Q: The target is the KH-like domain of the GTPase Der from Chlorobium luteolum: RKISTSALNRFLEEALAANHPSTRTGKELKIKYMTQIEAPWPVFAFFCNNPELVQTNFRKFLENKLREKFSLEGVTISLRFMQK

The starting binder is a nanobody: EVQLVESGGGLVQAGGSLRLFCAASGFTFSNYAMAWLRQAPGKRREWVALIFSAGEAYYAKSVKDRFTISRDNAKNTVSLQMNSLKPEDTAIYFCAKYDEDGNLNGGSWGQGTQVTVSS

The predicted pose of the binder on its target:
């Protein structure tokens, strides 16, 4: 099942409003949009200003919220942060 | 126009190796994820491997540890190294470009190259 880009980006807006990501350097991490890449399992791409600013706790937050929102508990998913 | 041209297919004995190549033109290659797909006789088209523009790769379970996808952004090519080939790997192999939404249906692929693995 592929989740629509519009549904994913509504989710992204809600997730960022609830938990704005902090960075080690104080530089702003800006996640601009996301999409699901067509593959046999859910692979999510997040397009951001600097993927190196993504911390492990924020990655886990996004993963948990994706699973909750889209009923993916117990499903192997992959998250990739790409520079755009 | 987007063009993807596959090559390197052929007949090979089980346990053998082949390397497929895909030449890409008509788009900014380094901006897009690329995939290899395959279609065996009488079966639906199957996803084989994916490679992101920066080189991170994902594989179908059936080919993991035997196949390696790679790309050369300077030459606009995608390759698939296929080792330990089995008769069930017999298929037409297609190089494919993802669209901006991550869909293959909205993207492009070539005419394919035949790989036949004899027992």
């Amino acid at each position: 099942r592929k989740i629509s880009t519009s549904a994913l980006n509504r989710f992204l807006e809600e997730a960022l409003a609830a938990n704005h990501p902090s960075t080690r350097t104080g530089k702003e991490l800006k996640i601009k949009y996301m999409t699901q890449i067509e593959a046999p399992w859910p692979v999510f791409a997040f397009f951001c200003n600097n993927p190196e600013l993504v911390q492990t706790n924020f990655r886990k937050f996004l993963e948990n919220k994706l699973r909750e929102k889209f009923s993916l508990e117990g499903v192997t998913i992959s998250l990739r942060f790409m520079q755009k | 126009e987007v063009q993807l041209v596959e090559s390197g297919g052929g007949l090979v004995q089980a346990g053998g190796s082949l390397r497929l190549f895909c030449a890409a033109s008509g788009f900014t290659f380094s901006n897009y994820a690329m995939a290899w797909l395959r279609q065996a006789p009488g079966k639906r088209r199957e996803w084989v491997a994916l490679i992101f523009s920066a080189g991170e790769a994902y594989y179908a379970k059936s080919v993991k540890d035997r196949f390696t996808i790679s790309r050369d952004n300077a030459k606009n090519t995608v390759s698939l190294q296929m080792n330990s080939l089995k008769p069930e790997d017999t298929a037409i192999y297609f190089c494919a470009k993802y669209d901006e939404d991550g869909n293959l249906n909205g993207g492009s692929w070539g005419q394919g190259t035949q790989v036949t693995v004899s027992s």

How does it sit?

A: It covers the target's I37–W41 loop and neighbouring strands. With each chain numbered sequentially, binder framework residue W47 rests on target A39, P40 and W41. In CDR2, L50, F52 and Y58 spread over target I37, W41, V43, S78, R80 and M82, while E56 forms a salt bridge with R80. CDR3 hydrogen-bonds to target K2, T35 and E38. All structures and outcomes here are computed, not measured.

Q: What does Y58→F + Y98→D do to the binder?

A: It ranks far lower. In the parent, Y58 lies against target W41 and S78, while Y98 in CDR3 contacts target I37 and E38 and hydrogen-bonds to the E38 backbone. The variant cannot be placed reliably, and this pairing cannot separate the two changes.

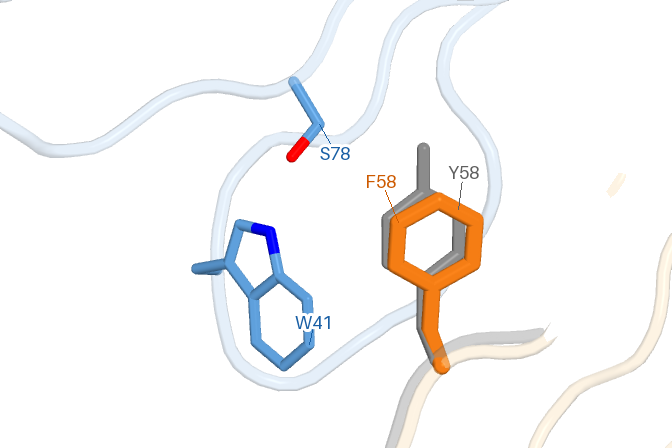
Y58→F overlaid on the parent's pose near target W41 and S78, with the old side chain gray, the new one orange and target residues blue. The close-ups each come from a single predicted structure, whose polar contacts are dashed; some don't hold up in repeat predictions, and the text doesn't count them.

Q: And Y58→F alone?

A: It ranks about the same, so the parent stays. Phenylalanine keeps the contacts with target W41 and S78 and adds R80. The hydroxyl seems dispensable, which points to Y98→D as the likely problem before.

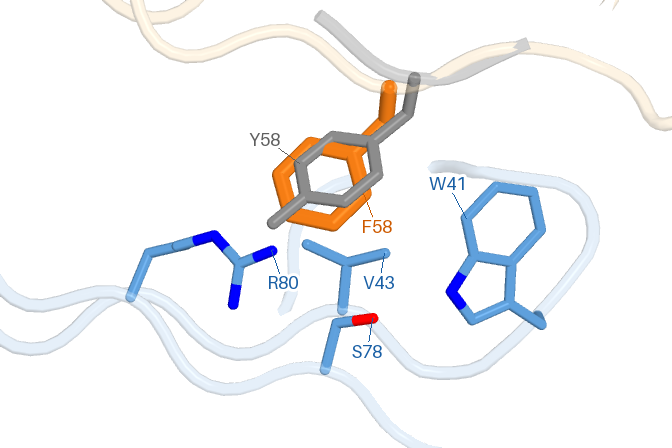
Y58→F beside target W41, V43, S78 and R80.

Q: What about N31→D + E56→D?

A: This variant ranks higher and becomes the parent. Position 31 in CDR1 makes no lasting target contact either way, and the shorter D56 keeps the salt bridge with target R80. The contacts don't explain the gain.

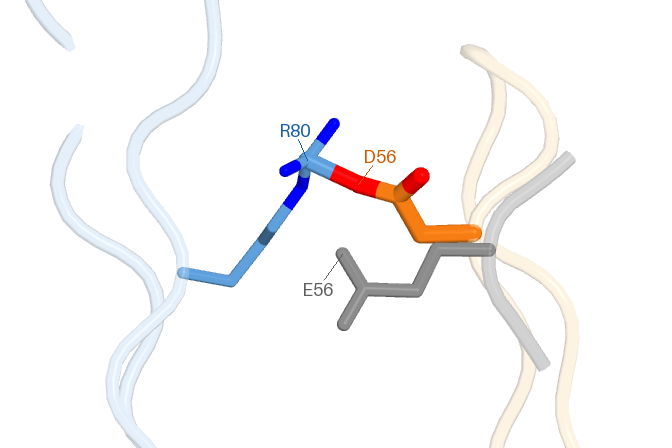
E56→D beside target R80.

Q: How does F52→V fare?

A: It is predicted to bind far more weakly, with no dependable placement. The F52 ring spans target I37, V43, R80 and M82, a largely hydrophobic patch that valine is probably too small to cover.

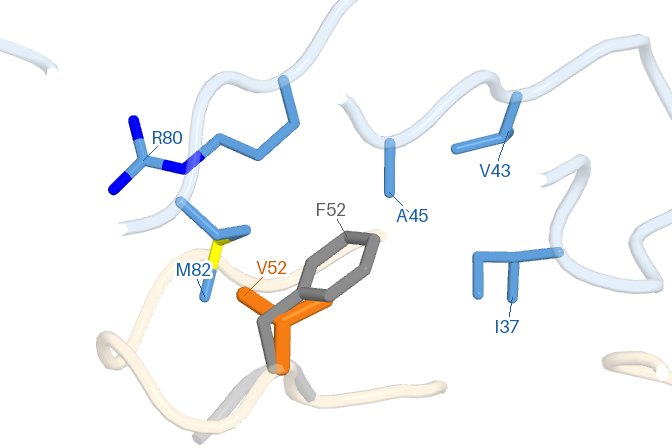
F52→V overlaid on the parent's pose, with target I37, V43, R80 and M82.

Q: And L50→I + D56→S?

A: The pair underperforms badly in silico, leaving the binding geometry unresolved. The parent's L50 touches target I37, and D56 pairs with target R80. Isoleucine branches closer to the backbone and serine lacks the charge, so either could matter.

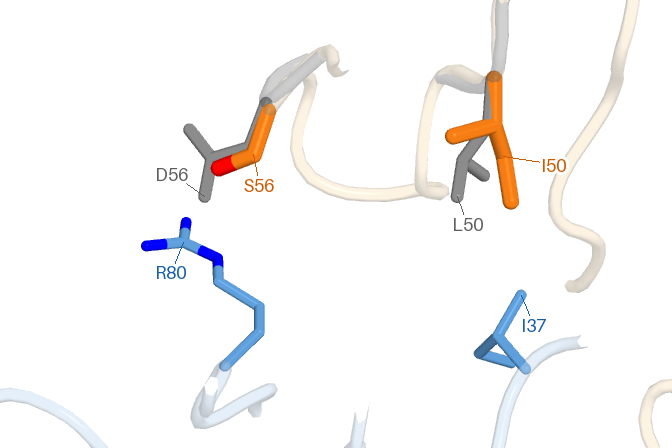
L50→I + D56→S overlaid on the parent's pose, with target I37 and R80.

Q: What happens with D56→F + Y59→L?

A: This variant is predicted to bind much more tightly, and both changes carry forward. F56 gives up the salt bridge but still lies against target R80, plausibly because aromatic rings pair well with arginine. Binder position 59 only grazes target W41 before and after, but neither change can be credited alone.

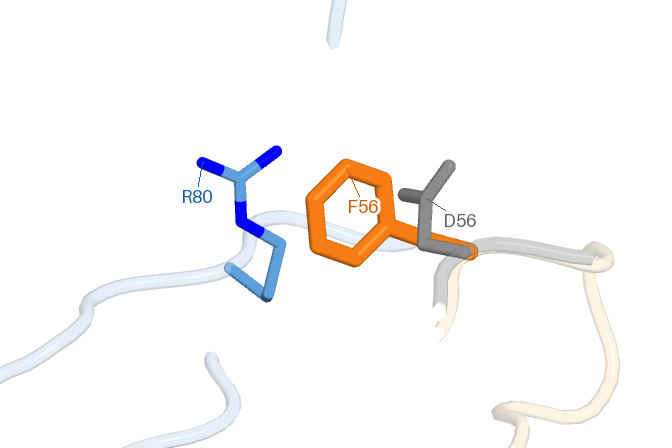
D56→F beside target R80.

Q: What about G102→R in CDR3?

A: It ranks far lower and finds no convincing fit. The parent's G102 makes a backbone-to-backbone hydrogen bond with target E38. A long arginine may crowd that close approach, and its charge would sit near target K2.

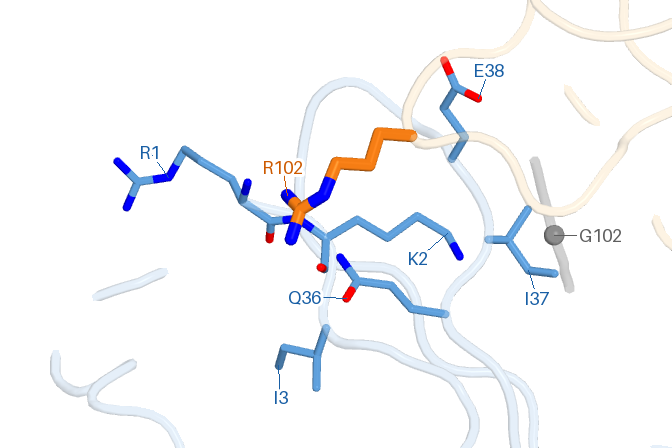
G102→R overlaid on the parent's pose, with target R1, K2, I37 and E38.

Q: And D101→G?

A: It is predicted to weaken binding. In this parent, D101 hydrogen-bonds to target T5 through its side chain and to target K2 through its backbone. Glycine's backbone bonds to both K2 and T35, but the T5 bond is gone, a likely cause of the drop.

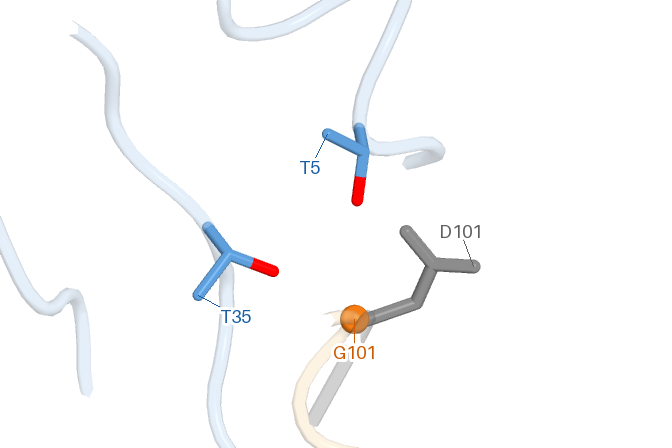
D101→G near target T5 and T35.

Q: How does G102→D + L104→I compare?

A: It ranks far below the parent, with no trustworthy pose. Both original residues hold target E38 through backbone hydrogen bonds, and L104 also leans on it. Aspartate might repel that glutamate, though isoleucine's shape could contribute too.

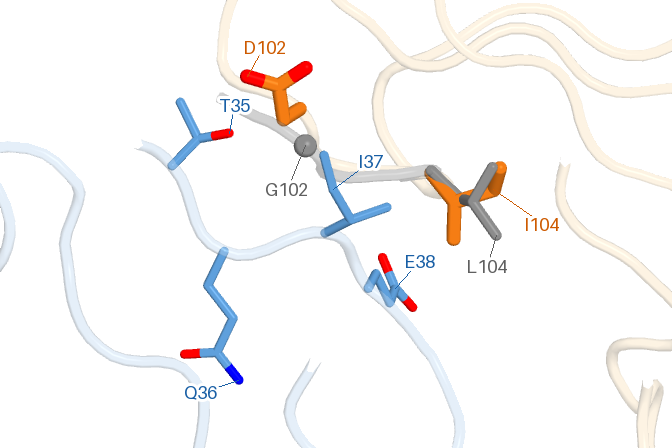
G102→D + L104→I overlaid on the parent's pose, with target T35 through E38.

Q: What about D31→G + Y98→D?

A: This variant is predicted to bind far more weakly, and its position is uncertain. D31 only brushes target K84, whereas Y98 engages target I37 and E38. Losing that ring is the likelier cause, consistent with the earlier variant carrying Y98→D.

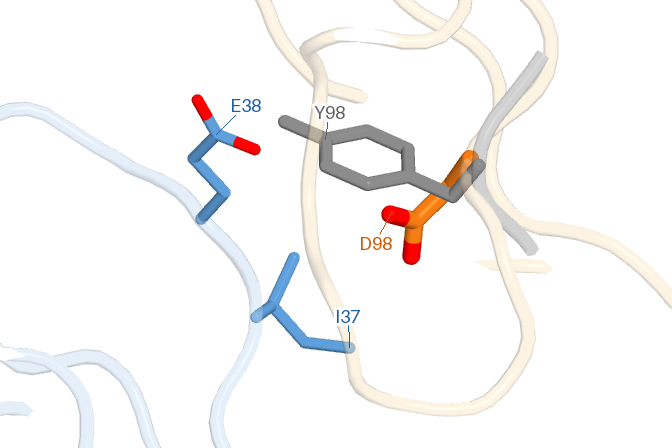
Y98→D overlaid on the parent's pose, with target I37 and E38.

Q: What does Y58→F do on the current parent?

A: It again ranks about level, and tyrosine stays. The ring keeps target W41, V43, S78 and R80 but loses a hydrogen bond to R80, while binder A54 gains contact with target M82. The ring appears to matter more than its hydroxyl.

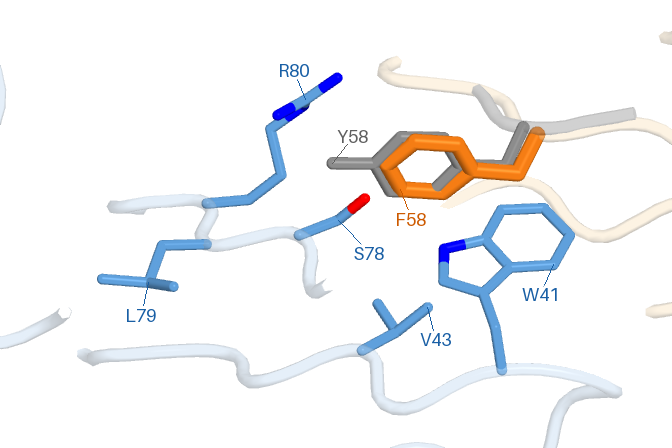
Y58→F among target W41, V43, S78, L79 and R80.

Q: And F56→D + L104→I?

A: Together they are predicted to weaken binding sharply. D56 hardly reaches target R80, where F56 sat against it. I104 keeps its backbone bond to target E38 but loses leucine's packing there. Either loss could be responsible, and a new backbone bond from binder D101 to target T35 doesn't compensate.

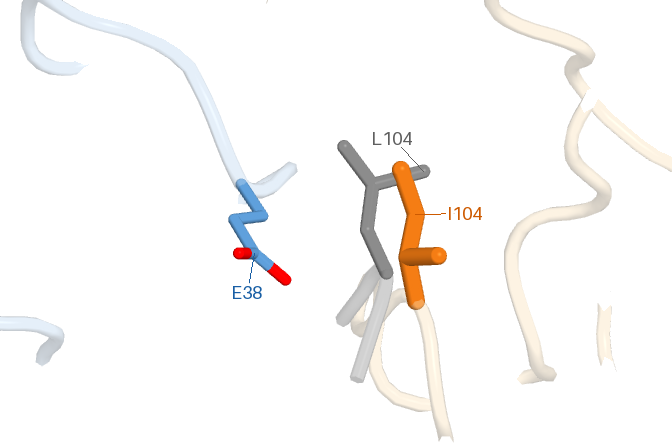
L104→I beside target E38.

Q: How about F52→Y?

A: It underperforms heavily in silico and has no reliable docked position. Tyrosine adds only a hydroxyl, but the target patch of I37, V43, R80 and M82 may offer that group neither room nor a suitable partner. With the valine result, this suggests a close fit for phenylalanine.

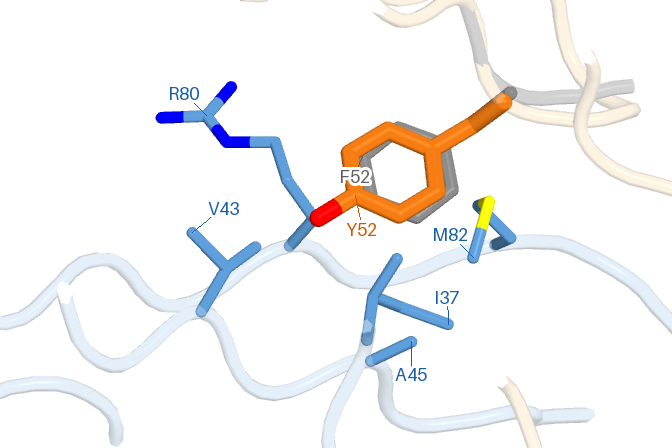
F52→Y overlaid on the parent's pose, with target I37, V43, R80 and M82.

Q: What does D101→T do?

A: It ranks lower. Like glycine, threonine makes backbone bonds to target K2 and T35 but misses T5, despite having a hydroxyl. Binder Y58 also loses its hydrogen bond to target R80.

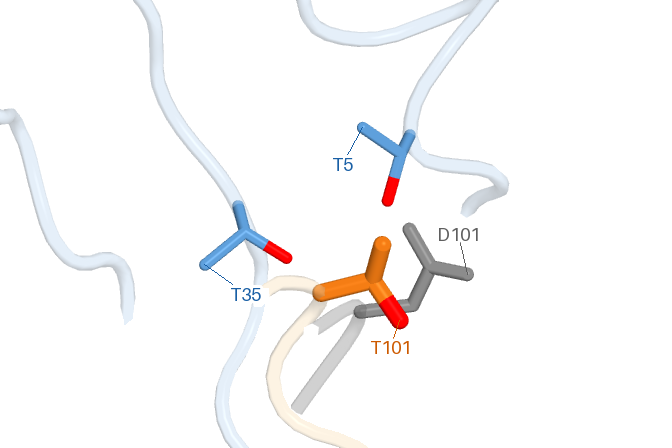
D101→T near target T5 and T35.

Q: And A54→D in CDR2?

A: It is predicted to strengthen binding, and this variant becomes the parent. Alanine has no consistent target contact, whereas aspartate forms a salt bridge with target R80 and touches M82. These gains apparently outweigh losing binder F52's contact with target V43 and binder Y58's hydrogen bond to R80.

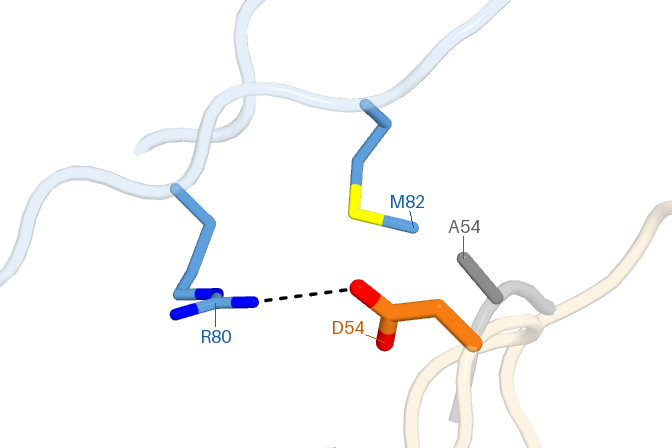
A54→D beside target R80 and M82.

Q: What about D101→N?

A: It ranks about the same, so aspartate remains. Asparagine preserves the backbone bonds to target K2 and T35 and the side-chain bond to T5. Set beside glycine and threonine, it suggests that reaching T5 matters more than carrying a charge.

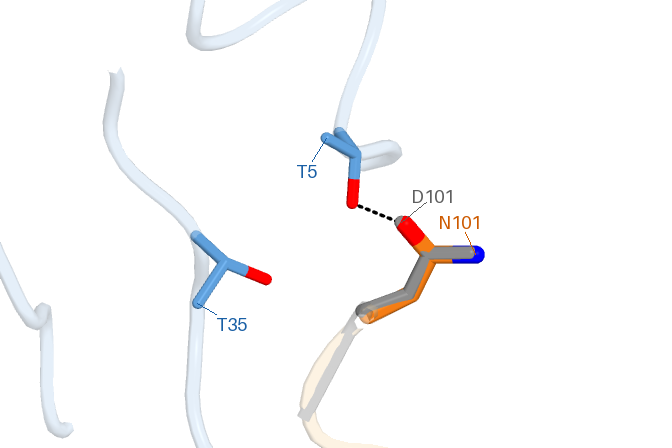
D101→N near target T5 and T35.

Q: How does D101→T + G102→W fare?

A: It is predicted to bind much more weakly. W102 keeps the backbone bond to target E38 and adds packing against T35, I37, F47 and M82. However, T101 loses target T5 and T35, binder D54 loses target M82, and binder Y58 loses target R80. The bulky ring may gain its contacts at its neighbours' expense, although D101→T is already unfavorable alone.

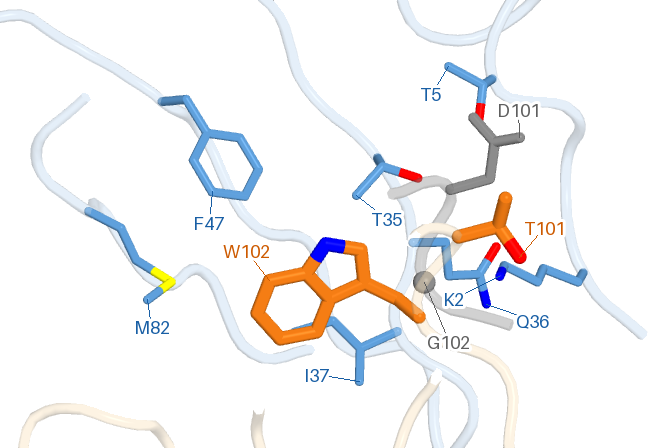
D101→T + G102→W among target K2, T5, T35, I37, F47 and M82.

Q: And D54→K + Y58→V?

A: The pair ranks far lower, without a credible pose. Lysine puts a positive charge where D54 pairs with target R80, and valine removes the ring lying across target W41, V43, S78 and R80. Both are plausible causes.

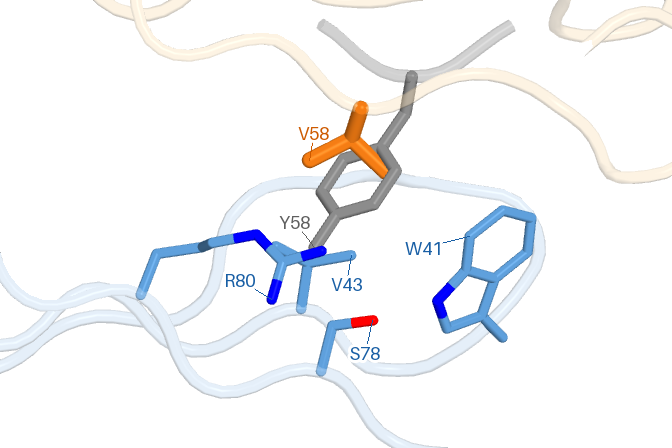
Y58→V overlaid on the parent's pose, with target W41, V43, S78 and R80.

Q: Which design ranks highest overall?

A: The one carrying N31→D + A54→D + E56→F + Y59→L. It far outperforms the start in silico, and its interface is predicted with confidence.

Its sequence is: EVQLVESGGGLVQAGGSLRLFCAASGFTFSDYAMAWLRQAPGKRREWVALIFSDGFAYLAKSVKDRFTISRDNAKNTVSLQMNSLKPEDTAIYFCAKYDEDGNLNGGSWGQGTQVTVSS

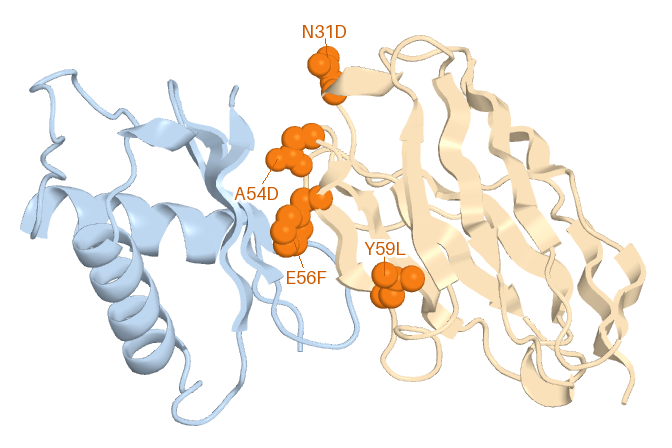
The whole final complex, with the target pale blue, the binder pale orange and side chains that differ from the start as orange spheres.

Q: What does this target want from a binder?

A: The predictions favor hydrophobic cover for its I37–W41 loop and adjoining strands, supplied by binder W47, L50, F52, Y58 and Y98. Phenylalanine is preferred at 52, while either tyrosine or phenylalanine serves at 58. Around target R80, they favor aspartate at 54 and probably an aromatic ring at 56, though F56's contribution is never separated from other changes.

In CDR3, they favor aspartate or asparagine at 101 to reach target T5, glycine at 102 against the target's E38 backbone, and probably leucine at 104. Binder N103 adds a hydrogen bond to target K2 but, like W47, is never varied.

The predictions argue against valine or tyrosine at 52, glycine or threonine at 101, and arginine at 102. On the less direct evidence of paired changes, they also disfavor aspartate at 98, aspartate or tryptophan at 102, isoleucine at 104, lysine at 54 and losing the ring at 58.